# Side-chain swaps in a nanobody against an XRE family regulator

The target is an XRE family transcriptional regulator from Opitutae.

Target sequence: MKTQNLIPLDPPGTILLQEFIEPMGLTQKACAAGSGIPYVRFNELIHGKRRISGEYALRLGYFFQMEPQFWINLQADYDLRKASRVQGNLKNKIHPASELIAV

Starting nanobody, numbered sequentially along the chain: QVQLVESGGGLVQAGDSLRLSCAASGRDFEKFMMGWFRQAPGKERERVASIAGARGFADYADSVKGRFTISRDNAKRTLYLQMNTLKPEDTAVYYCAAIRPLESMYWGQGTQVTVSS

Predicted complex (target, then binder):
């Protein structure tokens, strides 16, 4: 339903919590200990107060048996979609380089 | 405890497609992340693809990206691997796995996939 303005913009931490931790019956404390991410930092990831860095992507990847790139891509996709919602109509303000060359 | 049974393997030619299935039984199937692994003769078992979450977040080894698709049907307790554009290098025994961090992994018996050149 692309015409609905209800497509969710989930932060990576929400995905980590709702799609990995909770369905698996794990706790944040157990996941922080298992991944070696300090609990305070892990909680910040969950609540969207901390971006997924390369180091944390490695730790999460090993712990959840996903490629570290998966976690990096979650962050990148979120950043782009968030920017698109906030900065709407940028293509009306920014000319492609090809237009500059043709003029 | 989870029991896994793979099916759908076989002998195919390079460029062909094949679809693997994994039937799961046991408690708490929905609590497990699922994956496909493979082991070629003389090589270590390697991860091919994983899928987690209700939305089906999938992850792939670089060697299979764009060719293989993992999917999951929780209602049927079944995991799938669609393998397109098969190469001789894909020849291996393919194993279904149920994965939950901090617990033992559960494995199926494996299904042979052979891709001739």
């Amino acid at each position: 339903m692309k015409t609905q303005n209800l497509i969710p913009l989930d932060p990576p931490g929400t995905i980590l919590l709702q799609e990995f931790i909770e369905p698996m019956g794990l706790t944040q404390k157990a996941c922080a200990a298992g991944s070696g991410i300090p609990y305070v930092r892990f909680n910040e990831l969950i609540h969207g107060k901390r971006r997924i860095s390369g180091e944390y992507a490695l730790r999460l990847g090993y712990f959840f048996q996903m490629e570290p790139q998966f976690w990096i891509n979650l962050q990148a996709d979120y950043d782009l979609r968030k920017a698109s919602r906030v900065q709407g109509n940028l293509k009306n303000k920014i000319h492609p380089a090809s237009e500059l060359i043709a003029v | 405890q989870v029991q896994l049974v793979e099916s759908g393997g076989g002998l195919v030619q390079a460029g062909d497609s094949l679809r693997l299935s994994c039937a799961a039984s046991g408690r708490d199937f929905e609590k497990f992340m699922m994956g496909w692994f493979r082991q070629a003769p003389g090589k270590e078992r390697e991860r091919v693809a994983s899928i987690a979450g209700a939305r089906g977040f999938a992850d792939y080894a670089d060697s299979v990206k764009g060719r293989f698709t993992i999917s999951r049907d929780n209602a049927k307790r079944t995991l799938y691997l669609q393998m397109n554009t098969l190469k001789p290098e894909d020849t291996a025994v393919y194993y279904c796995a149920a994965i939950r961090p901090l617990e033992s992994m559960y494995w199926g018996q494996g299904t042979q996939v052979t891709v001739s050149s």

All structures and binding changes described here are computed predictions, not experimental observations.

## Trial 1: F57E

The binder receives F57E in CDR2, and the predicted outcome is a large decline in binding. F57 lies against target I15, E19 and F70, whereas the glutamate variant has no reliable pose. A negative charge probably suits neither the hydrophobic patch nor its acidic neighbour. The starting design remains the template, the best design so far, on which each trial builds.

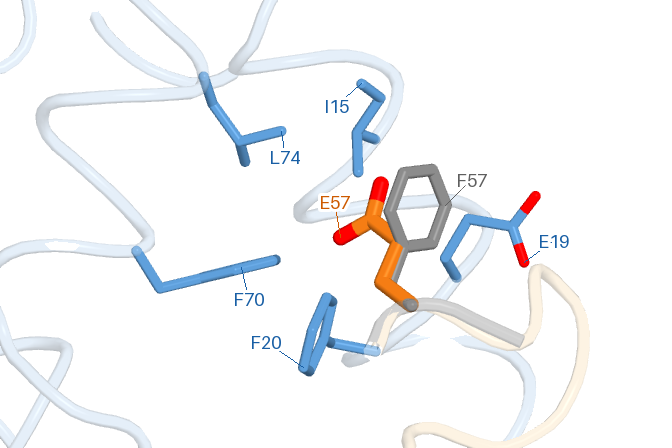
F57E overlaid on the template's pose, with the old side chain gray, the new one orange and target I15, E19, F20, F70 and L74 blue. The close-ups each come from a single predicted structure, whose polar contacts are dashed; only those that persist from model to model count as bonds in the text.

## Trial 2: M105T

If M105T is made in CDR3, binding is predicted to be better. M105 only grazes target Q65, and threonine makes no lasting contact. Binder M33 also loses its packing against target M24, so the contacts do not explain the gain. M105T enters the template.

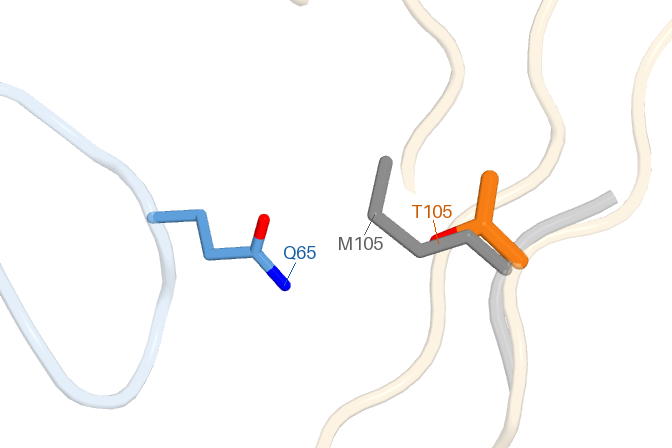
M105T beside target Q65.

## Trial 3: G53R

Carrying G53R in CDR2, the binder is expected to attach far less firmly. G53 just brushes target E19, and with arginine there the binder cannot be placed with confidence. Although the charges are complementary, the long side chain may not fit where the loop approaches the target. The template keeps G53.

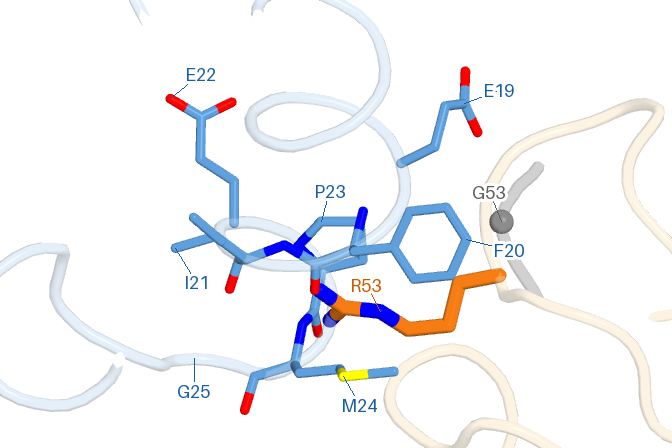
G53R overlaid on the template's pose, with target residues E19 through G25.

## Trial 4: R55F and F57H

R55F with F57H, both in CDR2, yields a binder predicted to grip much less firmly than the template. R55 forms salt bridges with target D10 and E19 and a backbone hydrogen bond to E19, while F57 covers target I15 and F70. The variant finds no convincing pose. Lost charge at 55 and a more polar ring at 57 could each be responsible, and neither swap is kept.

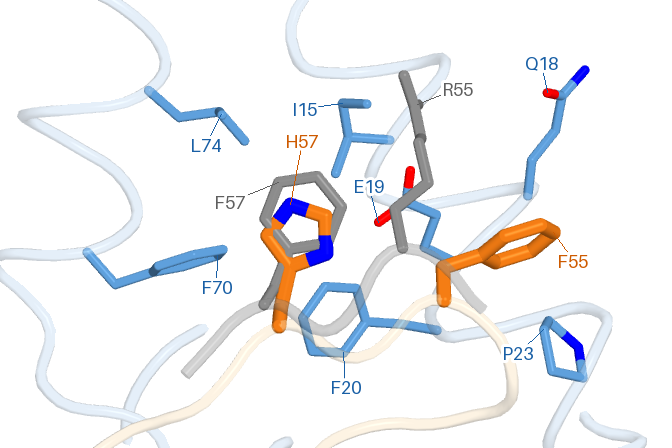
R55F and F57H with target I15, Q18, E19, F20 and F70.

## Trial 5: M34L

M34L in CDR1: no appreciable change in predicted binding. Neither side chain keeps in contact with the target, which may be why this conservative exchange matters little. Binder M33 regains target M24 and binder S50 gains a hydrogen bond to the backbone of target Q65, without evident benefit. The template is unchanged.

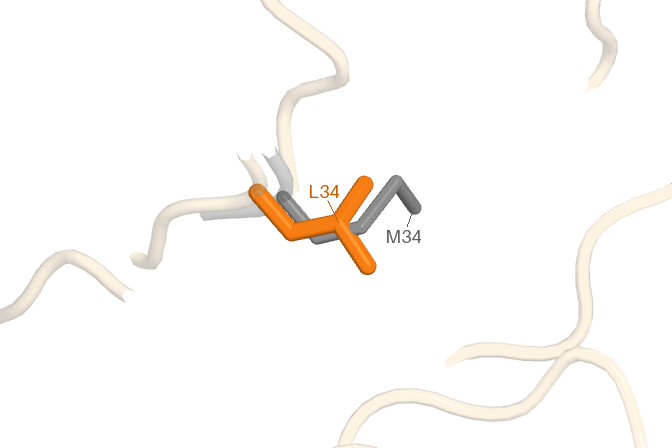
M34L, with no target residue near enough to draw.

## Trial 6: M33F, D59I and L102M

The combination of M33F, D59I and L102M, one in each CDR, is worth a look because it impairs modelled binding. M33 rests on target Q65 and M66, while F33 meets F20, M24 and M66. I59 touches target F70 in place of M66 and E67, giving up D59's hydrogen bond to the E67 backbone. M102, like the leucine, stays on target F63.

The pose shifts, and although new contacts form, binder A54 loses its backbone hydrogen bond to target E19 and binder R55 its salt bridge with target D10. This disturbance of CDR2 may explain the decline, but it cannot be traced to one swap. All three are dropped.

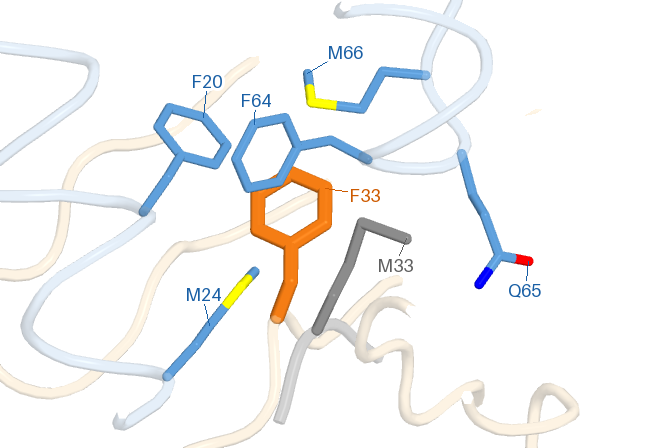
M33F among target F20, M24, F64, Q65 and M66.

## Trial 7: R100E and L102T

CDR3 receives R100E and L102T, and the computed outcome is a steep decline in binding. In the template, R100 lies along target M24 and hydrogen bonds to its backbone, and L102 leans on target F63. No dependable pose emerges for the variant. An acid and a small polar residue plausibly make poor partners for this greasy surface, though their effects are not separated. The template stands.

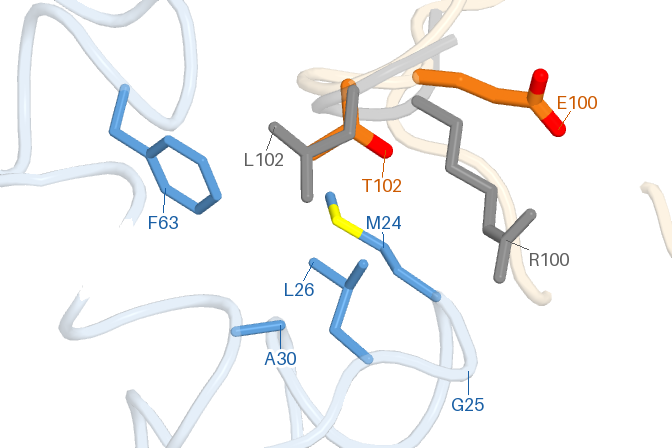
R100E and L102T near target M24, G25, L26, A30 and F63.

## Trial 8: F57K, R100L and L102D

If F57K in CDR2 is combined with R100L and L102D in CDR3, binding is expected to be far poorer. The original residues contact target I15, E19 and F70 (from 57), M24 (from 100) and F63 (from 102), and the variant has no trustworthy placement. Putting charges at two hydrophobic contact positions, 57 and 102, is a likely cause. None of the swaps carries forward.

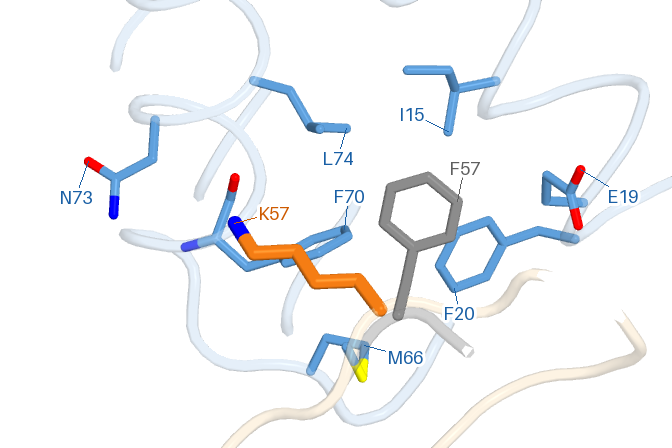
F57K overlaid on the template's pose, near target I15, E19, F20, F70 and L74.

## Trial 9: R100L

Carrying R100L alone, the binder is predicted to attach about as firmly as the template. Leucine preserves this CDR3 position's packing against target M24 but loses the hydrogen bond to its backbone. That bond and the positive charge therefore seem dispensable, which points to F57K, L102D or both as the trouble in trial 8. The template stays as it is.

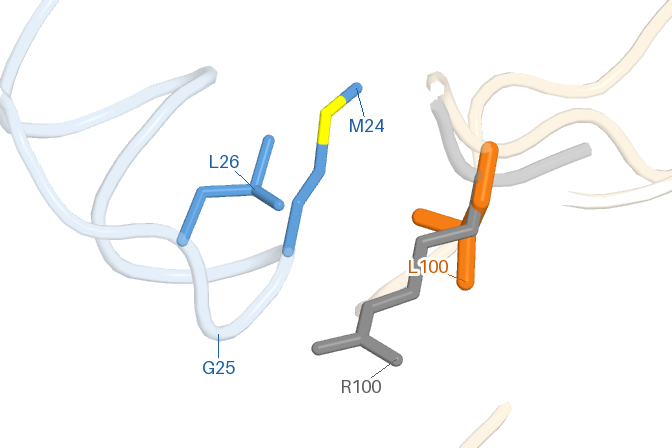
R100L beside target M24, G25 and L26.

## Trial 10: G53H, F57V and R100M

G53H and F57V in CDR2, with R100M in CDR3, yield a binder modelled to grip less firmly. H53 presses against target E19 and P23, where glycine hardly reached E19. V57 retains target E19 and F70 but trades I15 for F20, and M100 stays on target M24 without the hydrogen bond.

Since position 100 tolerates leucine, the CDR2 swaps are the likelier cause. A pose does survive, suggesting that a small hydrophobic residue at 57 is less disruptive than a polar one. The variant is set aside.

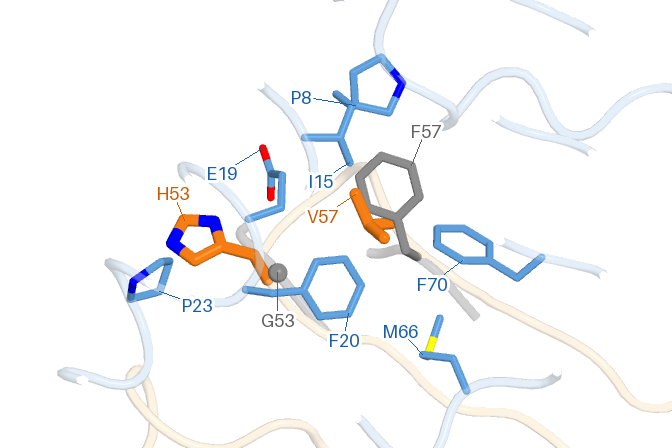
G53H and F57V with target I15, E19, F20, P23 and F70.

## Trial 11: R55V and F57S

R55V with F57S in CDR2: a much worse binder by prediction. Valine cannot reproduce R55's salt bridges with target D10 and E19, and serine offers little to replace F57's ring against target I15 and F70. As in trial 4, changing both positions leaves the pose uncertain and the blame undivided. The template retains R55 and F57.

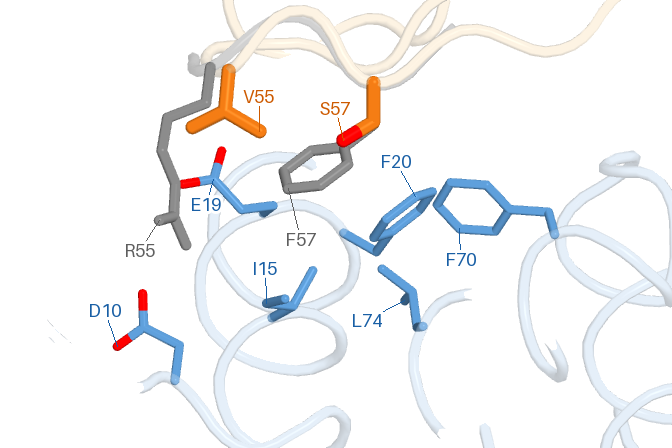
R55V and F57S overlaid on the template's pose, with target D10, I15, E19 and F70.

## Trial 12: D59Y

D59Y in CDR2 deserves a look because it improves predicted binding. D59 contacts target M66 and E67 and hydrogen bonds to the E67 backbone, but it also holds its negative charge near that glutamate. Tyrosine instead lies across target E67, Q69 and F70, and binder framework residue R47 gains a hydrogen bond to the backbone of target Q65. Relief of repulsion and broader packing probably outweigh the lost bond. D59Y joins the template.

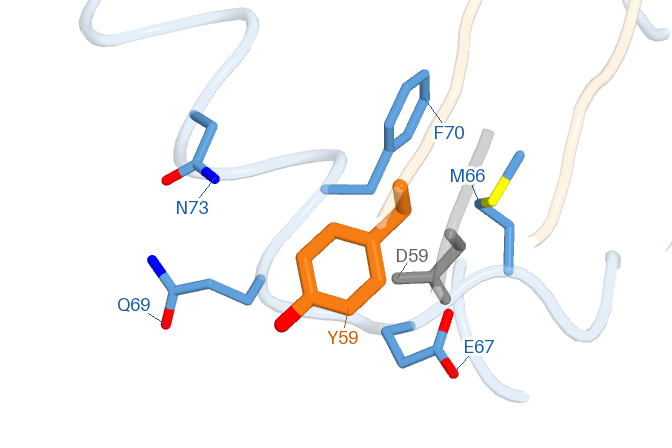
D59Y with target M66, E67, Q69, F70 and N73.

## Trial 13: A54K and R100K

The binder receives A54K in CDR2 and R100K in CDR3, and the predicted outcome is an improvement in binding. K54 makes the same backbone hydrogen bond to target E19 as alanine. K100 stays against target M24 but lacks arginine's hydrogen bond. No new contact accounts for the gain, although extra positive charge near an acidic stretch of the target might help. Both swaps enter the template, with neither credited alone.

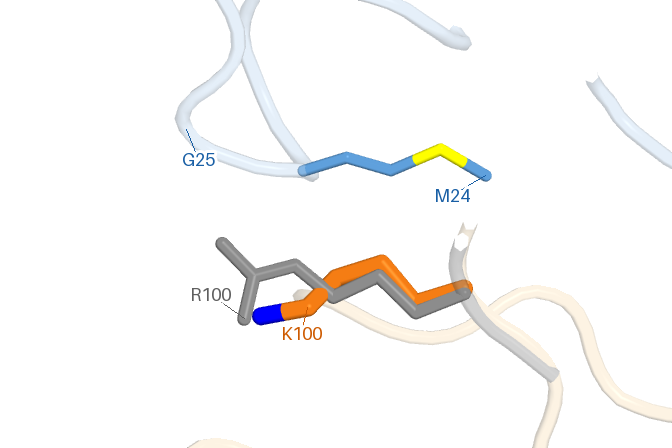
R100K beside target M24 and G25.

## Trial 14: F29Y, S50K and I99F

If F29Y, S50K and I99F are made, one in each CDR, computed binding is far poorer. In the template, S50 sits against target M66 and I99 against target Q65. The variant adopts a different pose, in which K50 forms salt bridges with target D10 and E19 and hydrogen bonds to Q18, while F99 merely skims target E19. Position 29 has no stable contact either way.

The added bulk may be incompatible with the original fit, but no swap is isolated. New salt bridges evidently need not signal a better design when the whole binder has moved. The template is retained.

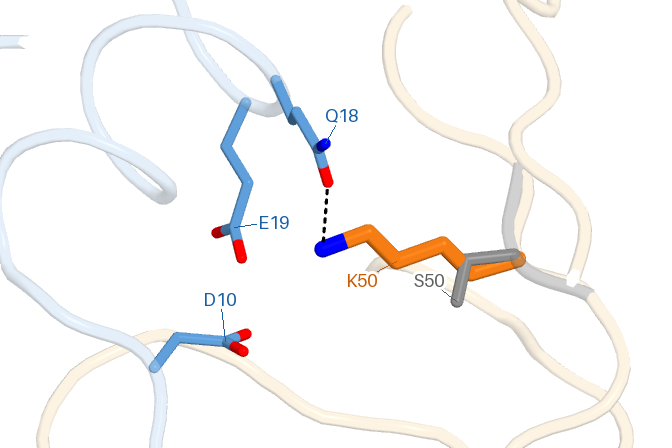
S50K with target D10, Q18 and E19, the old binder overlaid on the new pose.

## Trial 15: A58P

Carrying A58P in CDR2, the binder is expected to attach less firmly. Alanine and proline both make only glancing contact with target F70, but the neighbouring binder residue F57 loses its packing against target L74. Proline restricts the backbone and removes an amide hydrogen, so it may nudge that ring out of position. The template keeps A58.

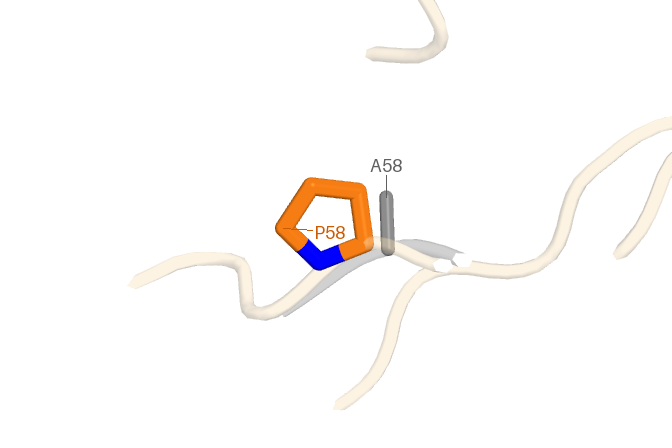
A58P, with no target residue close enough to show.

## Trial 16: F32Y, S50K and E103D

F32Y, S50K and E103D, again one in each CDR, yield a binder predicted to grip more firmly than the template. Where serine only rests on target M66, K50 also lies along target E67, forms a salt bridge with it and hydrogen bonds to the Q65 backbone. Binder R47 gives up its own bond to that backbone, and binder K31 leaves target P23. Positions 32 and 103 have no persistent contact before or after.

K50 is the most plausible contributor, though it is not tested alone. Its presence here suggests that the decline in trial 14 depends on the accompanying swaps. All three swaps enter the template.

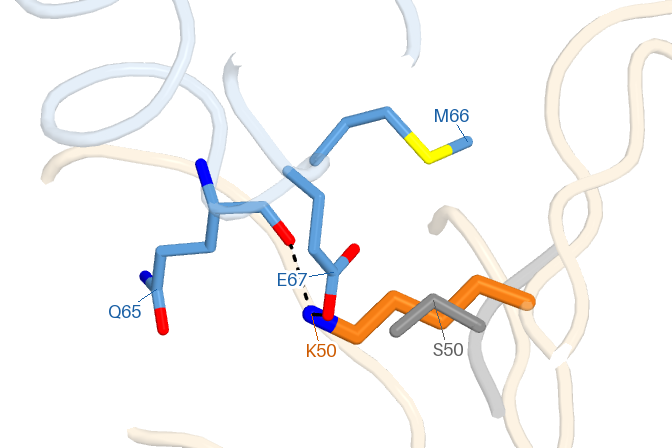
S50K with target Q65, M66 and E67.

## Trial 17: P101V

P101V in CDR3: a far worse binder in the prediction. P101 nestles among target M24, L26, F63 and F64, and the valine variant cannot be positioned reliably. Valine is also hydrophobic and similar in size, so proline's ring shape or its hold on the loop conformation probably matters. P101 stays in the template.

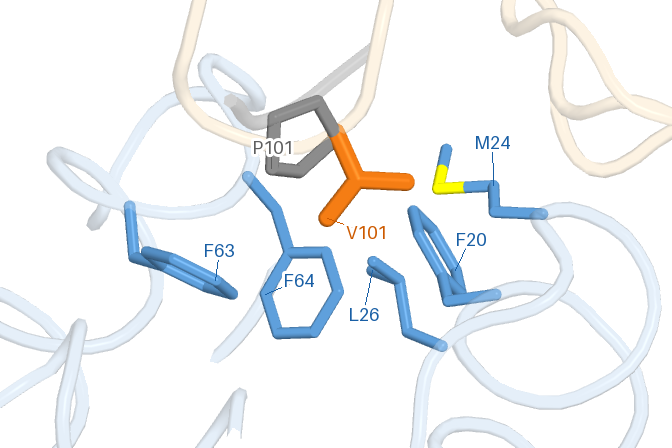
P101V overlaid on the template's pose, among target F20, M24, L26, F63 and F64.

## Trial 18: M33F

M33F alone in CDR1 is worth a look because it severely impairs predicted binding. M33 fits against target Q65 and M66, while the phenylalanine variant has no well-defined pose. A rigid ring may crowd a space that flexible methionine can fill. The same swap accompanies a shifted pose and a milder decline in trial 6, so its cost may depend on the surrounding residues. The swap is discarded.

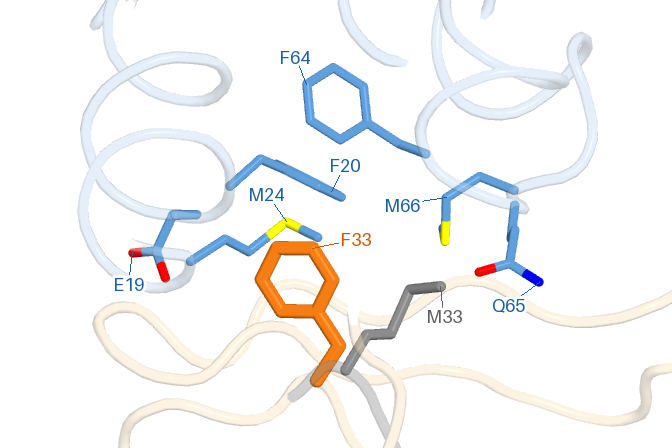
M33F with target E19, F20, M24, F64, Q65 and M66.

## The final design

The best design is the template from trial 16, which carries F32Y, S50K, A54K, D59Y, R100K, E103D and M105T. It is predicted to bind far better than the start, and its interface is modelled with confidence.

Final sequence: QVQLVESGGGLVQAGDSLRLSCAASGRDFEKYMMGWFRQAPGKERERVAKIAGKRGFAYYADSVKGRFTISRDNAKRTLYLQMNTLKPEDTAVYYCAAIKPLDSTYWGQGTQVTVSS

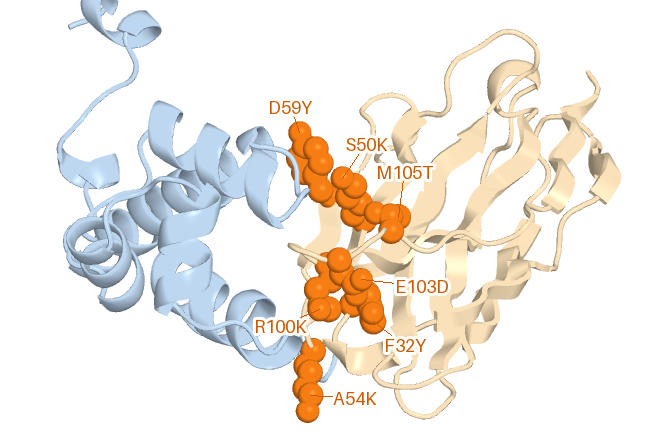
The whole final complex, with the target pale blue, the binder pale orange and side chains that differ from the start as orange spheres.

## What this target wants from a binder

The predictions favor hydrophobic cover on both main patches of the site. In CDR2, binder F57 lies against target I15, F70 and L74, with the small A52 on target F20. In CDR3, binder P101 fits among target M24, L26, F63 and F64, supported by L102 on F63. Binder position 100 seems mainly to need a side chain that lies along target M24, as arginine, leucine and lysine all do. Binder M33 and I99 supply aliphatic packing around target Q65 and M66.

Near the target's acidic residues, the predictions favor positive or neutral side chains. Binder R55 pairs with target D10, and the backbone of binder residues 53 to 55 hydrogen bonds to target E19. Binder R47 and K50 pair with target E67, beside which tyrosine at 59 does better than aspartate.

On the binder, the predictions argue against glutamate at 57, arginine at 53, phenylalanine at 33, proline at 58 and valine at 101. Other polar residues at 57, polar residues at 102, loss of R55 and phenylalanine at 99 also look risky, although that evidence comes only from combined swaps.